The target is a Rieske domain-containing protein from Bacteroidota, or possibly one domain of it.

Target sequence: MNKIVLILSLVAFLFNAGCKPDDIFTGDCFVPERNVNYTINMDLPEYFNLRNLGEYLELAGGNRGVYVIHDFDDNYVAIERTCTYRSDDSCAQVVLDPESLQLRCGSFDSKDDFVPCCGSAYSFNGSLLGGPSRCRLKTYRLSRQGNTLYIAN

Starting binder, an 84-residue minibinder: DDDARQLRRRARRLLAYLRQLKRAYGVDDEEVRRRFDEIQDQLIDLLDEMDRDDDPARRYAEYQRRYEEAIEENRNLRELIRAA

In silico complex, binder last:
């Protein structure tokens, strides 16, 4: 009787230890889905500069933050800041370098020196430029009505 | 803080953008490559002139027109690339 209970307990531990589907993945090109819902009225003083070509702003939310970028083709794009290489690494976040307008996977230290995570580089609109990543950055759906941007997935 | 400083920053960003675009396009076409180089040279010249200028506010309208020309040439180049 006690042997059967012990065996069932051991089997239960093995099933629990062997099943972690949230560990299967993240890295090559996958970024966890997060709900976003932003309304950006560019007539407001805090957003007014975004109306100019080559401007950007940073929003909290998404998986690891969102850049909203007004590119030089007069398009607006909302870019997820999670790097698409090993996206589960704690450092896998892109930062925008204002000198080159690249988004680079890593961070700037207190001396404004770049400290790479994976070091992948992306264009101002999120296209892959180089590094270990094989994919562009994730974007969120964005629509514009007059001077108001709506960003939702 | 002033209009000339902001214009210089925008011109520098446009130059950085054009460098990214040229790299990403992977230019086989001699005419497209030449057009990239011409716009880049115009922006480099503009930035160098603003750096040497003791009072860029006096020439702000000229500098702004040259920046706007580079913006328009970039749009035309992008349309050429899309059509190809």
């Amino acid at each position: 009787m006690n042997k059967i209970v012990l065996i069932l307990s051991l089997v239960a531990f093995l099933f629990n230890a062997g099943c972690k589907p949230d560990d299967i993945f993240t890295g090559d090109c996958f970024v966890p889905e997060r709900n976003v819902n932003y309304t950006i009225n560019m007539d407001l003083p805090e957003y007014f500069n975004l109306r100019n070509l080559g401007e950007y702003l940073e929003l909290a939310g998404g998986n690891r933050g969102v850049y909203v970028i007004h590119d030089f083709d007069d398009n607006y794009v909302a870019i997820e800041r999670t790097c698409t290489y090993r996206s589960d690494d704690s450092c896998a976040q892109v930062v925008l370098d204002p000198e080159s307008l690249q988004l680079r996977c890593g961070s700037f230290d207190s001396k404004d020196d770049f400290v790479p995570c994976c070091g992948s580089a992306y264009s101002f609109n999120g296209s892959l430029l180089g590094g270990p990543s094989r994919c562009r950055l994730k974007t969120y759906r964005l629509s514009r009505q007059g001077n108001t941007l709506y960003i939702a997935n | 803080d002033d209009d000339a400083r902001q214009l210089r920053r925008r011109a520098r960003r446009l130059l950085a953008y054009l460098r990214q675009l040229k790299r990403a396009y992977g230019v086989d076409d001699e005419e497209v490559r030449r057009r990239f180089d011409e716009i880049q040279d115009q922006l480099i010249d503009l930035l160098d002139e603003m750096d040497r200028d003791d009072d860029p506010a006096r020439r702000y309208a000229e500098y702004q027109r040259r920046y706007e020309e580079a913006i328009e040439e970039n749009r035309n180049l992008r349309e050429l690339i899309r059509a190809a």

Every structure and outcome here comes from computational prediction, not from an assay.

## Variant 1: Arg34→Asp and Glu73→Asn

The predicted effect of Arg34→Asp and Glu73→Asn on binding, judged against the starting design, is an improvement. Binder position 34 sits in helix 2 and position 73 in helix 3. Neither keeps hold of the target before or after, so the contacts do not explain the gain. We carry both substitutions forward as our baseline, the best design so far.

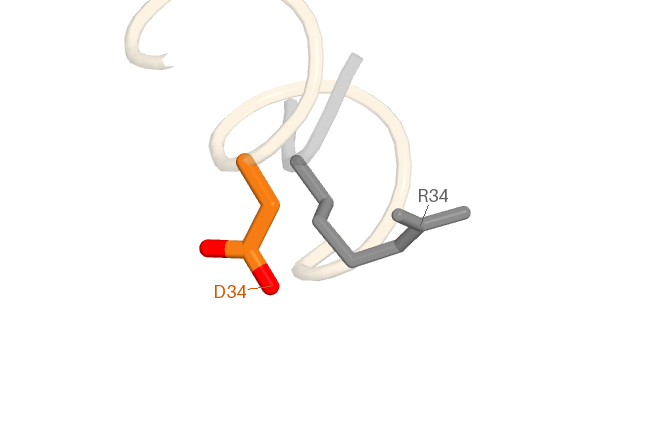
Arg34→Asp, with the old side chain in gray and the new in orange; target residues, blue in these close-ups, are too distant to appear. Only one of the repeated predictions is pictured each time, with dashes for its possible hydrogen bonds; the text counts only contacts that most of the models share.

## Variant 2: Gln6→Lys

The Gln6→Lys variant is predicted to bind about as well as the baseline. In helix 1, Gln6 only grazes the target's Asn49. Lysine gives that up, and binder Arg10 stops resting against the target's Asn52. These contacts seem to matter little at this stage, and the baseline stays.

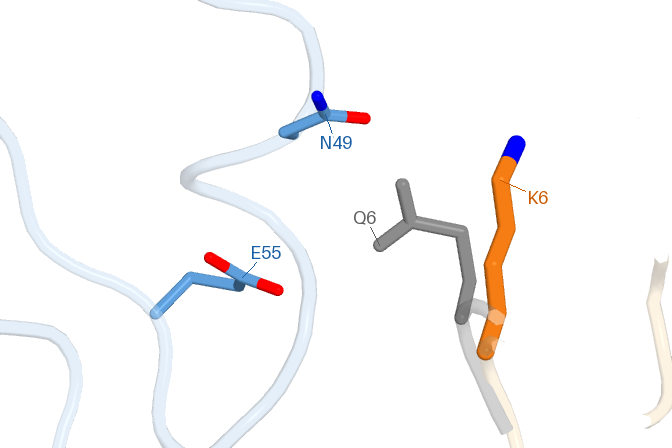
Gln6→Lys beside the target's Asn49 and Glu55.

## Variant 3: Asn74→Gln and Arg78→Phe

For Asn74→Gln with Arg78→Phe, the affinity prediction is a steep decline. In the baseline's helix 3, Asn74 brushes the target's Phe72, while Arg78 lies against the target's Asp73 and forms a salt bridge with it. Phenylalanine cannot pair with that negative charge, which may contribute. But the variant has no reliable placement on the target, and we cannot separate the substitutions. Both are dropped.

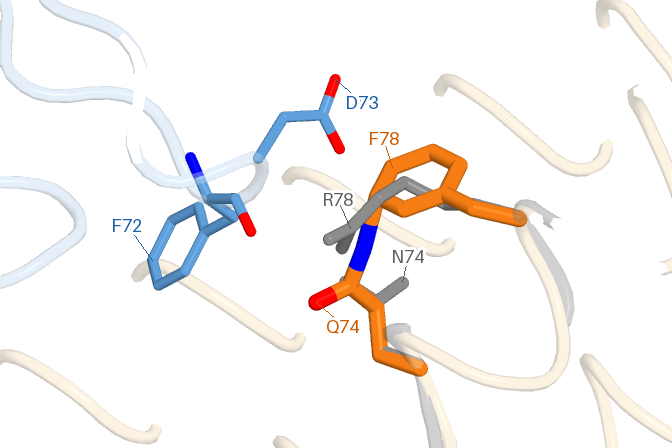
Arg78→Phe and Asn74→Gln, laid onto the earlier design's pose, near the target's Phe72 and Asp73.

## Variant 4: Leu14→Trp

Introduced into the binder, Leu14→Trp severely compromises the predicted affinity. Leu14, in helix 1, makes a hydrophobic contact with the target's Phe72. With tryptophan there, the binding arrangement becomes uncertain. Both side chains are hydrophobic, so the likely problem is fitting a bulky double ring into a space that suits leucine. We keep Leu14.

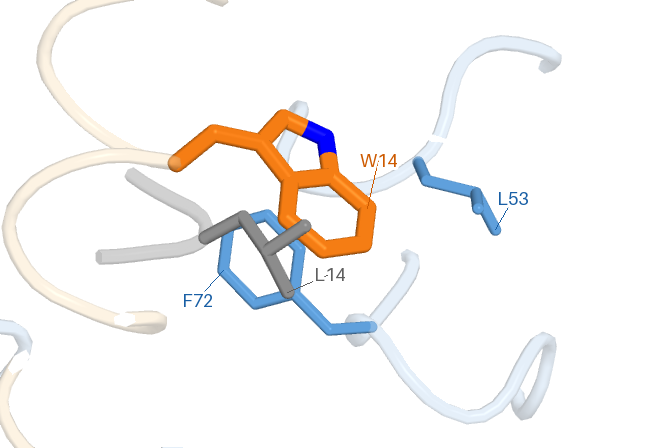
Leu14→Trp with the target's Leu53 and Phe72.

## Variant 5: Arg78→Met

The computed effect of Arg78→Met on binding is neutral. Methionine loses both the packing and the salt bridge that arginine has with the target's Asp73. However, binder Arg82, one turn along helix 3, now pairs with that aspartate. The neighbor plausibly makes up for the loss, and the baseline is unchanged.

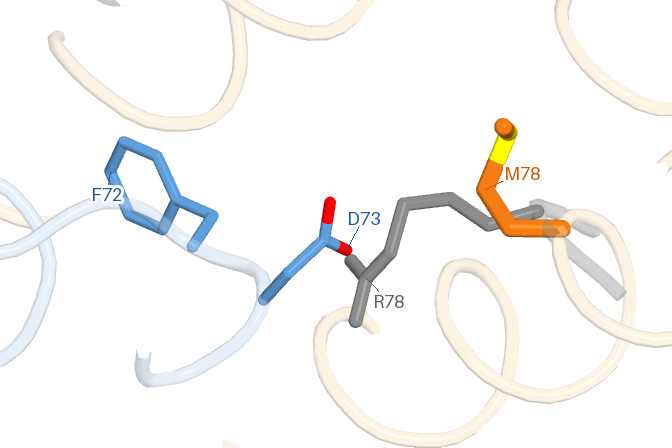
Arg78→Met near the target's Phe72 and Asp73.

## Variant 6: Arg78→His

The Arg78→His variant is expected to bind less well than the baseline. Histidine, shorter and mostly uncharged, only skims the target's Phe72 and Asp73. Binder Asn74 gains a hydrogen bond to the Phe72 backbone, but binder Arg13 loses its packing against that residue. This time no replacement salt bridge appears, which may be why histidine fares worse than methionine. Arg78 stays.

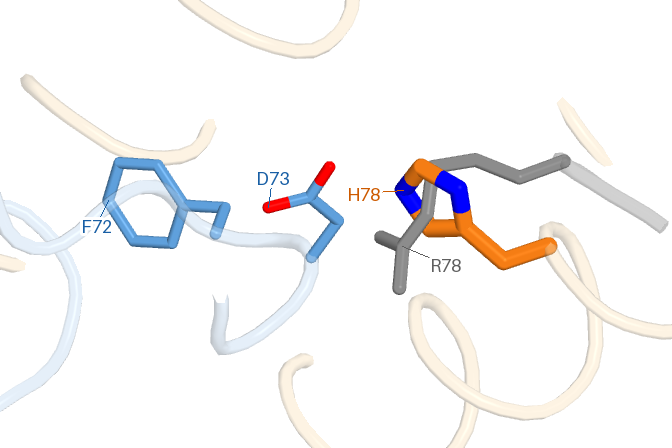
Arg78→His near the target's Phe72 and Asp73.

## Variant 7: Tyr67→Arg and Arg78→Lys

For Tyr67→Arg with Arg78→Lys, both in helix 3, the affinity prediction is a decline. Lysine preserves the salt bridge to the target's Asp73, but not the packing. Tyr67 lightly touches the target's Leu53 and Phe72, whereas arginine reaches only Leu53, and binder Ile71 also leaves Phe72.

Binder Arg10 gains contacts with the target's Asn49 and Glu55, including a salt bridge to the latter. Thinner coverage of Phe72 may outweigh those gains, though either substitution could be responsible. We keep neither.

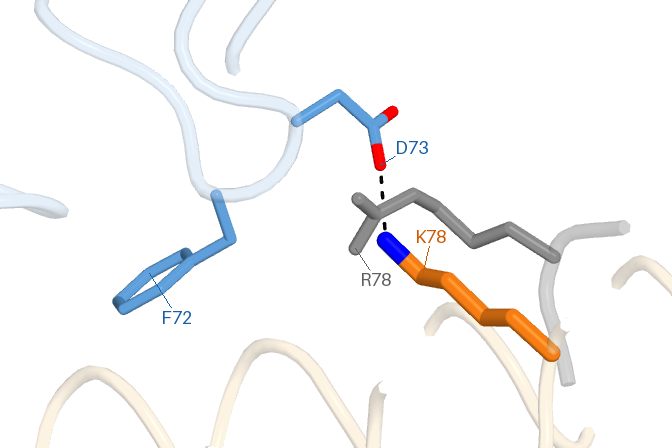
Arg78→Lys near the target's Phe72 and Asp73.

## Variant 8: Leu14→Lys and Tyr17→Trp

Introduced together into helix 1, Leu14→Lys and Tyr17→Trp sharply lower the predicted affinity. Both original residues lean on the target's Phe72, and Tyr17 also hydrogen-bonds to the target's Asp73. The variant has no dependable bound structure. A charge at a hydrophobic contact could be the cause, as could a larger ring without its hydroxyl. The baseline stands.

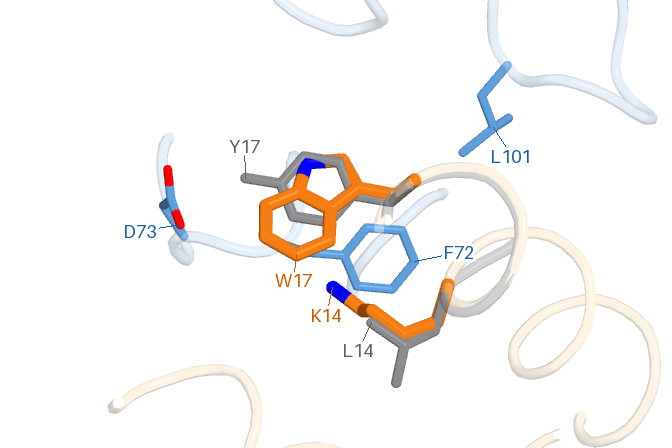
Tyr17→Trp and Leu14→Lys, laid onto the earlier design's pose, with the target's Phe72, Asp73 and Leu101.

## Variant 9: Asn74→Tyr

The modelled effect of Asn74→Tyr on binding is an improvement. Where asparagine merely brushes the target's Phe72, tyrosine lies against both Phe72 and Asp73 and hydrogen-bonds to Asp73. An aromatic ring with a polar tip seems well suited to a spot where hydrophobic and acidic residues adjoin. Binder Tyr17 and Gln20 also gain packing against the target's Phe124 and Leu129, respectively. This becomes the baseline.

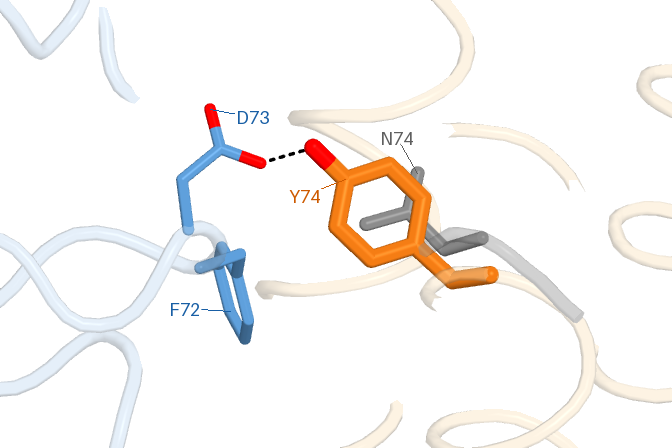
Asn74→Tyr with the target's Phe72 and Asp73.

## Variant 10: Ala16→Ile, Val32→Ile and Glu72→Ala

The variant combining Ala16→Ile, Val32→Ile and Glu72→Ala is predicted to bind far better. In helix 1, Ala16 rests on the target's Ser100, while the larger isoleucine reaches the target's Glu99 and Leu101. Binder positions 32, in helix 2, and 72, in helix 3, make no lasting target contact either way.

The rest of the interface adjusts. Binder Gln6 hydrogen-bonds to the target's Asn49, and binder Tyr74 gains packing against the target's Leu53 and a hydrogen bond to its Phe72 backbone. Meanwhile, binder Arg9 loses a salt bridge to Glu55, Tyr17 leaves Phe124, and Gln20 releases the Leu101 backbone. Fuller hydrophobic packing by Ile16 is a plausible explanation, but it is not tested alone. All three substitutions enter the baseline.

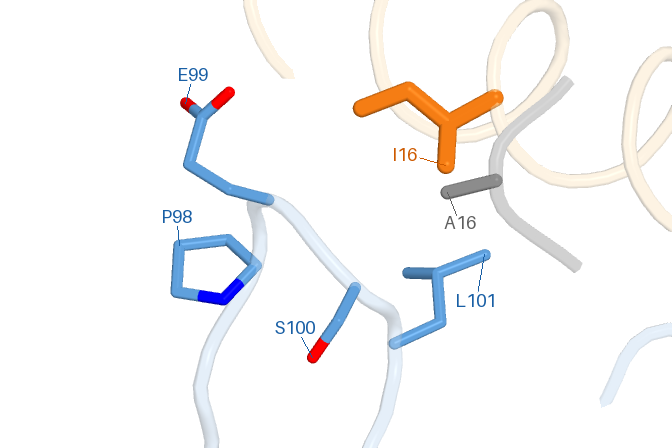
Ala16→Ile with the target's Pro98, Glu99, Ser100 and Leu101.

## Variant 11: Leu14→Pro, Arg75→Phe and Arg78→Leu

For Leu14→Pro, Arg75→Phe and Arg78→Leu, the affinity prediction is a large decline. In the current baseline, both helix 3 arginines form salt bridges with the target's Asp74. Arg78 also lies against the target's Asp73 and hydrogen-bonds to its Phe72 backbone.

Hydrophobic replacements cannot supply those polar bonds, and proline may distort helix 1 just where Leu14 meets Phe72. With no trustworthy model of the complex, we cannot apportion the loss. All three are dropped.

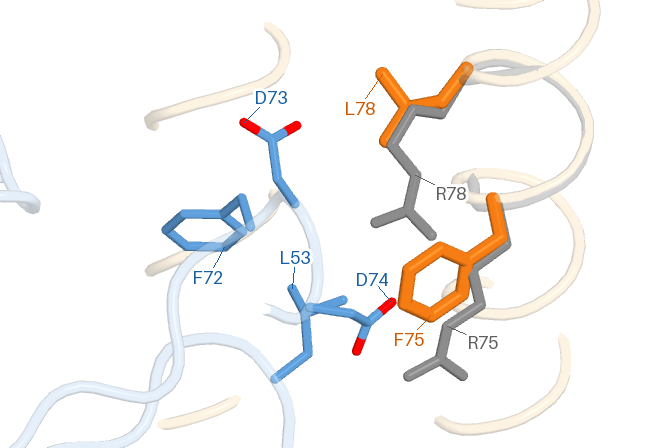
Arg78→Leu and Arg75→Phe, laid onto the earlier design's pose, with the target's Leu53, Phe72, Asp73 and Asp74.

## Variant 12: Gln20→Ser and Tyr74→Met

Introduced into the binder, Gln20→Ser and Tyr74→Met greatly reduce the expected affinity. Serine, in helix 1, retains glutamine's hydrogen bond to the target's Ser100 backbone. Methionine rests against the target's Phe72, but loses tyrosine's hydrogen bond to that backbone and its packing with Leu53.

Binder Arg10 also leaves the target's Glu55, and binder Tyr17 leaves Leu101. New salt bridges from binder Arg9 and Arg78 apparently do not compensate. Losing Tyr74 is a reasonable suspect, although serine may contribute. The baseline holds.

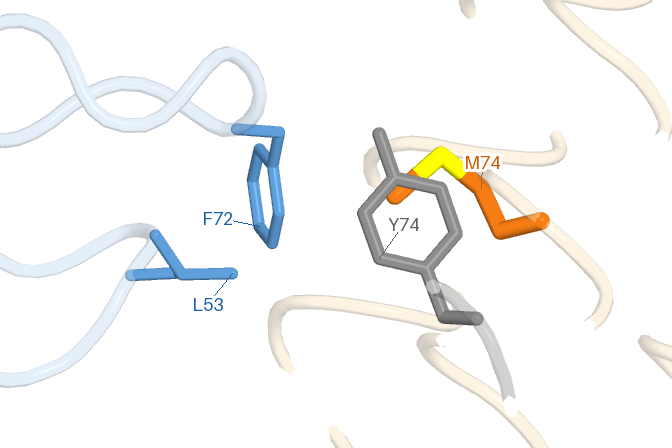
Tyr74→Met with the target's Leu53 and Phe72.

## Variant 13: Arg10→Asn

The predicted effect of Arg10→Asn on binding is a large reduction. From helix 1, Arg10 stretches along the target's Asn52 and Glu55 and forms a salt bridge with the glutamate. Short, neutral asparagine only grazes these residues and Leu53, although binder Gln6 picks up a hydrogen bond to Glu55. This single substitution suggests that reach and positive charge matter here, and we keep Arg10.

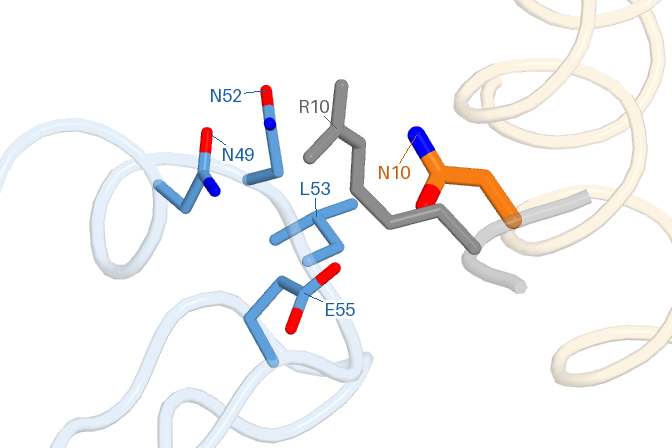
Arg10→Asn with the target's Asn49, Asn52, Leu53 and Glu55.

## Variant 14: Arg12→Leu and Tyr17→Phe

The variant with Arg12→Leu and Tyr17→Phe is expected to bind more weakly. Leucine, in helix 1, gives up Arg12's salt bridge to the target's Glu99 and makes no stable contact in return. Phenylalanine stays against the target's Phe72 but lacks tyrosine's contact with Leu101. Either loss could account for the result, and neither substitution is kept.

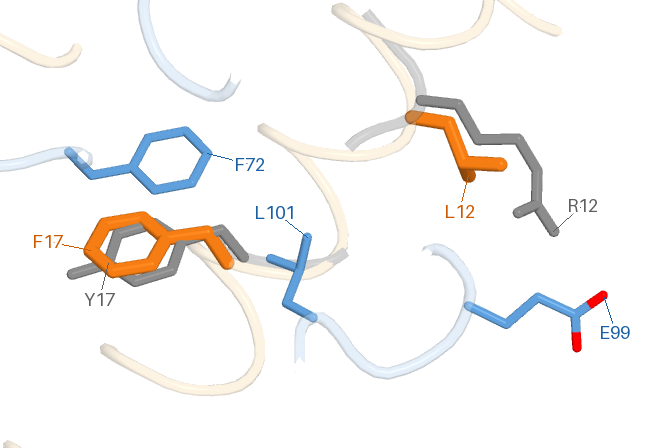
Tyr17→Phe and Arg12→Leu with the target's Phe72, Glu99 and Leu101.

## Variant 15: Ile71→Val

For Ile71→Val, the affinity prediction is an improvement. In helix 3, Ile71 sits against the target's Leu53, and valine, one carbon smaller, makes only faint contact with it. The contacts do not explain why this helps, though a smaller side chain might let its neighbors settle more comfortably. Val71 joins the baseline.

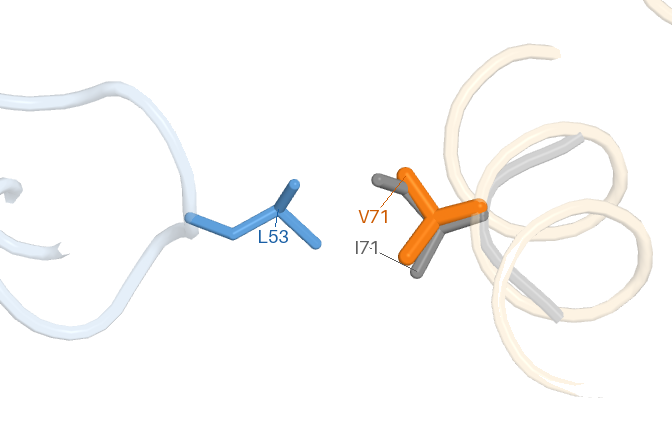
Ile71→Val beside the target's Leu53.

## Variant 16: Tyr17→Ile and Arg82→Lys

Introduced into the binder, Tyr17→Ile and Arg82→Lys heavily compromise the modelled affinity. Isoleucine still meets the target's Phe72 and Leu101. Lysine loses Arg82's salt bridge to the target's Asp73, though binder Arg78 takes it over.

Along helix 1, Arg13 loses its salt bridge to the target's Glu55, Ile16 leaves Glu99, and Gln20 releases the Ser100 backbone, while Arg9 and Arg10 find new partners. Perhaps the tyrosine ring helps seat this helix, but the substitutions are not tested separately. Both are dropped.

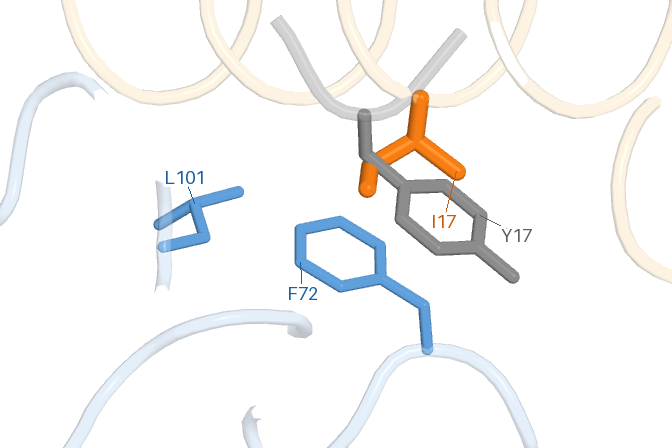
Tyr17→Ile with the target's Phe72 and Leu101.

## Variant 17: Leu14→Ile and Gln20→Asn

The computed effect of Leu14→Ile with Gln20→Asn on binding is a reduction. Isoleucine maintains the contact with the target's Phe72, but asparagine loses glutamine's hydrogen bond to the target's Ser100 backbone. Binder Arg13 leaves the target's Tyr56, while binder Arg75 gains packing against Leu53. The missing hydrogen bond or the different branching at position 14 could be responsible. The baseline stays.

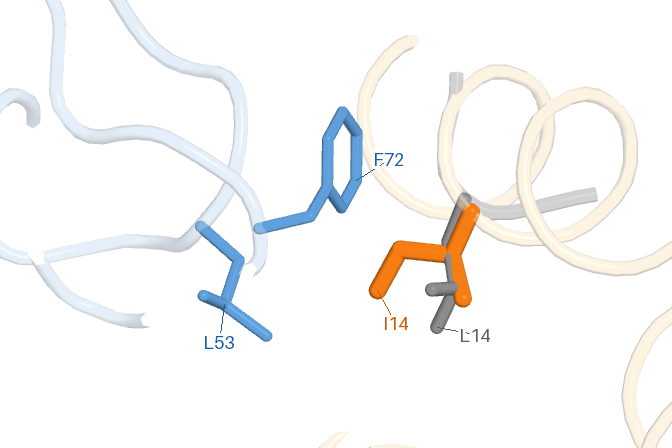
Leu14→Ile with the target's Leu53 and Phe72.

## Variant 18: Arg10→Gly, Gln20→Lys and Arg78→Gln

The variant with Arg10→Gly, Gln20→Lys and Arg78→Gln is predicted to bind far worse. Glycine gives up Arg10's hold on the target's Asn52 and Glu55, while Lys20 keeps the bond to the Ser100 backbone. Gln78 hydrogen-bonds to the target's Phe72 backbone and Asp73, but cannot form arginine's salt bridge with Asp74.

Binder Arg9 now pairs with Glu55, but binder Ile16 leaves Glu99 and Arg82 releases Asp73. Given the result with Arg10→Asn alone, removing Arg10 probably contributes. None of these substitutions is kept.

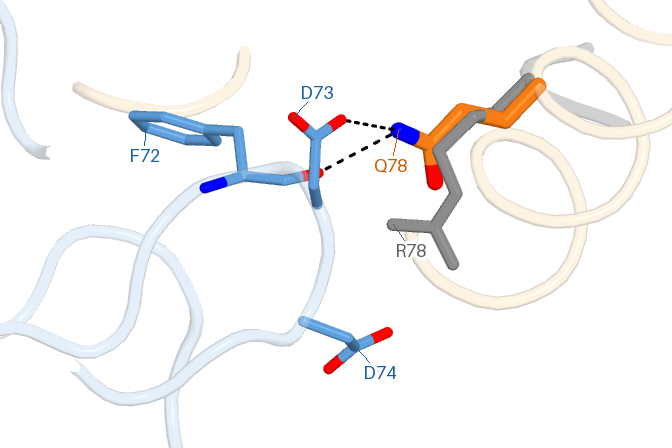
Arg78→Gln with the target's Phe72, Asp73 and Asp74.

## The final design

The best design overall is variant 15, which has a confidently modelled interface and is predicted to bind far better than the start. It carries Ala16→Ile, Val32→Ile, Arg34→Asp, Ile71→Val, Glu72→Ala, Glu73→Asn and Asn74→Tyr.

Final sequence: DDDARQLRRRARRLLIYLRQLKRAYGVDDEEIRDRFDEIQDQLIDLLDEMDRDDDPARRYAEYQRRYEEAVANYRNLRELIRAA

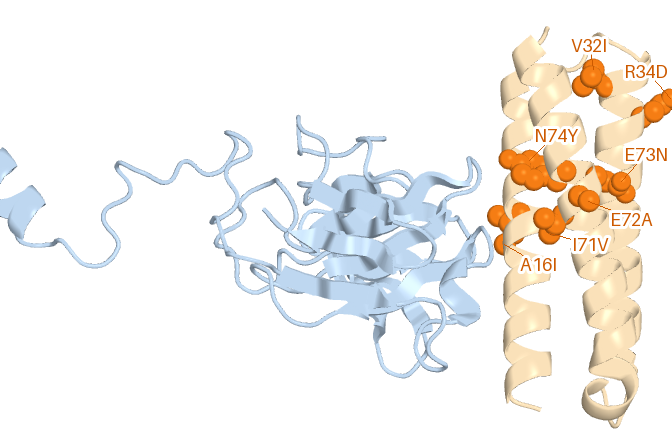
The whole final complex, with the target in pale blue, the binder in pale orange and the side chains that differ from the start as orange spheres.

So what does this target want? The predictions favor well-fitted hydrophobic side chains over its Leu53, Phe72 and Leu101. Binder Leu14 and Tyr17 cover Phe72, while Ile16 and Tyr17 meet Leu101. Binder Tyr74 combines packing against Leu53 with a hydrogen bond to the Phe72 backbone. Both it and the smaller Val71 improve predicted binding as single substitutions.

Around these contacts, the predictions favor long, positive side chains facing the target's acidic residues. Binder Arg10 and Arg13 pair with Glu55, Arg12 with Glu99, Arg75 and Arg78 with Asp74, and Arg82 with Asp73. Arg10 has the clearest individual support, whereas position 78 tolerates methionine in an earlier baseline, where a neighbor takes over its salt bridge. Binder Gln6 and Gln20 add hydrogen bonds to the target's Asn49 and Ser100 backbone.

The predictions argue most directly against tryptophan at binder position 14, a short, neutral residue at 10, and histidine at 78. Replacing Tyr17, Gln20 or Tyr74 also fares poorly, though always alongside other substitutions, so the case for preserving those comes with more doubt.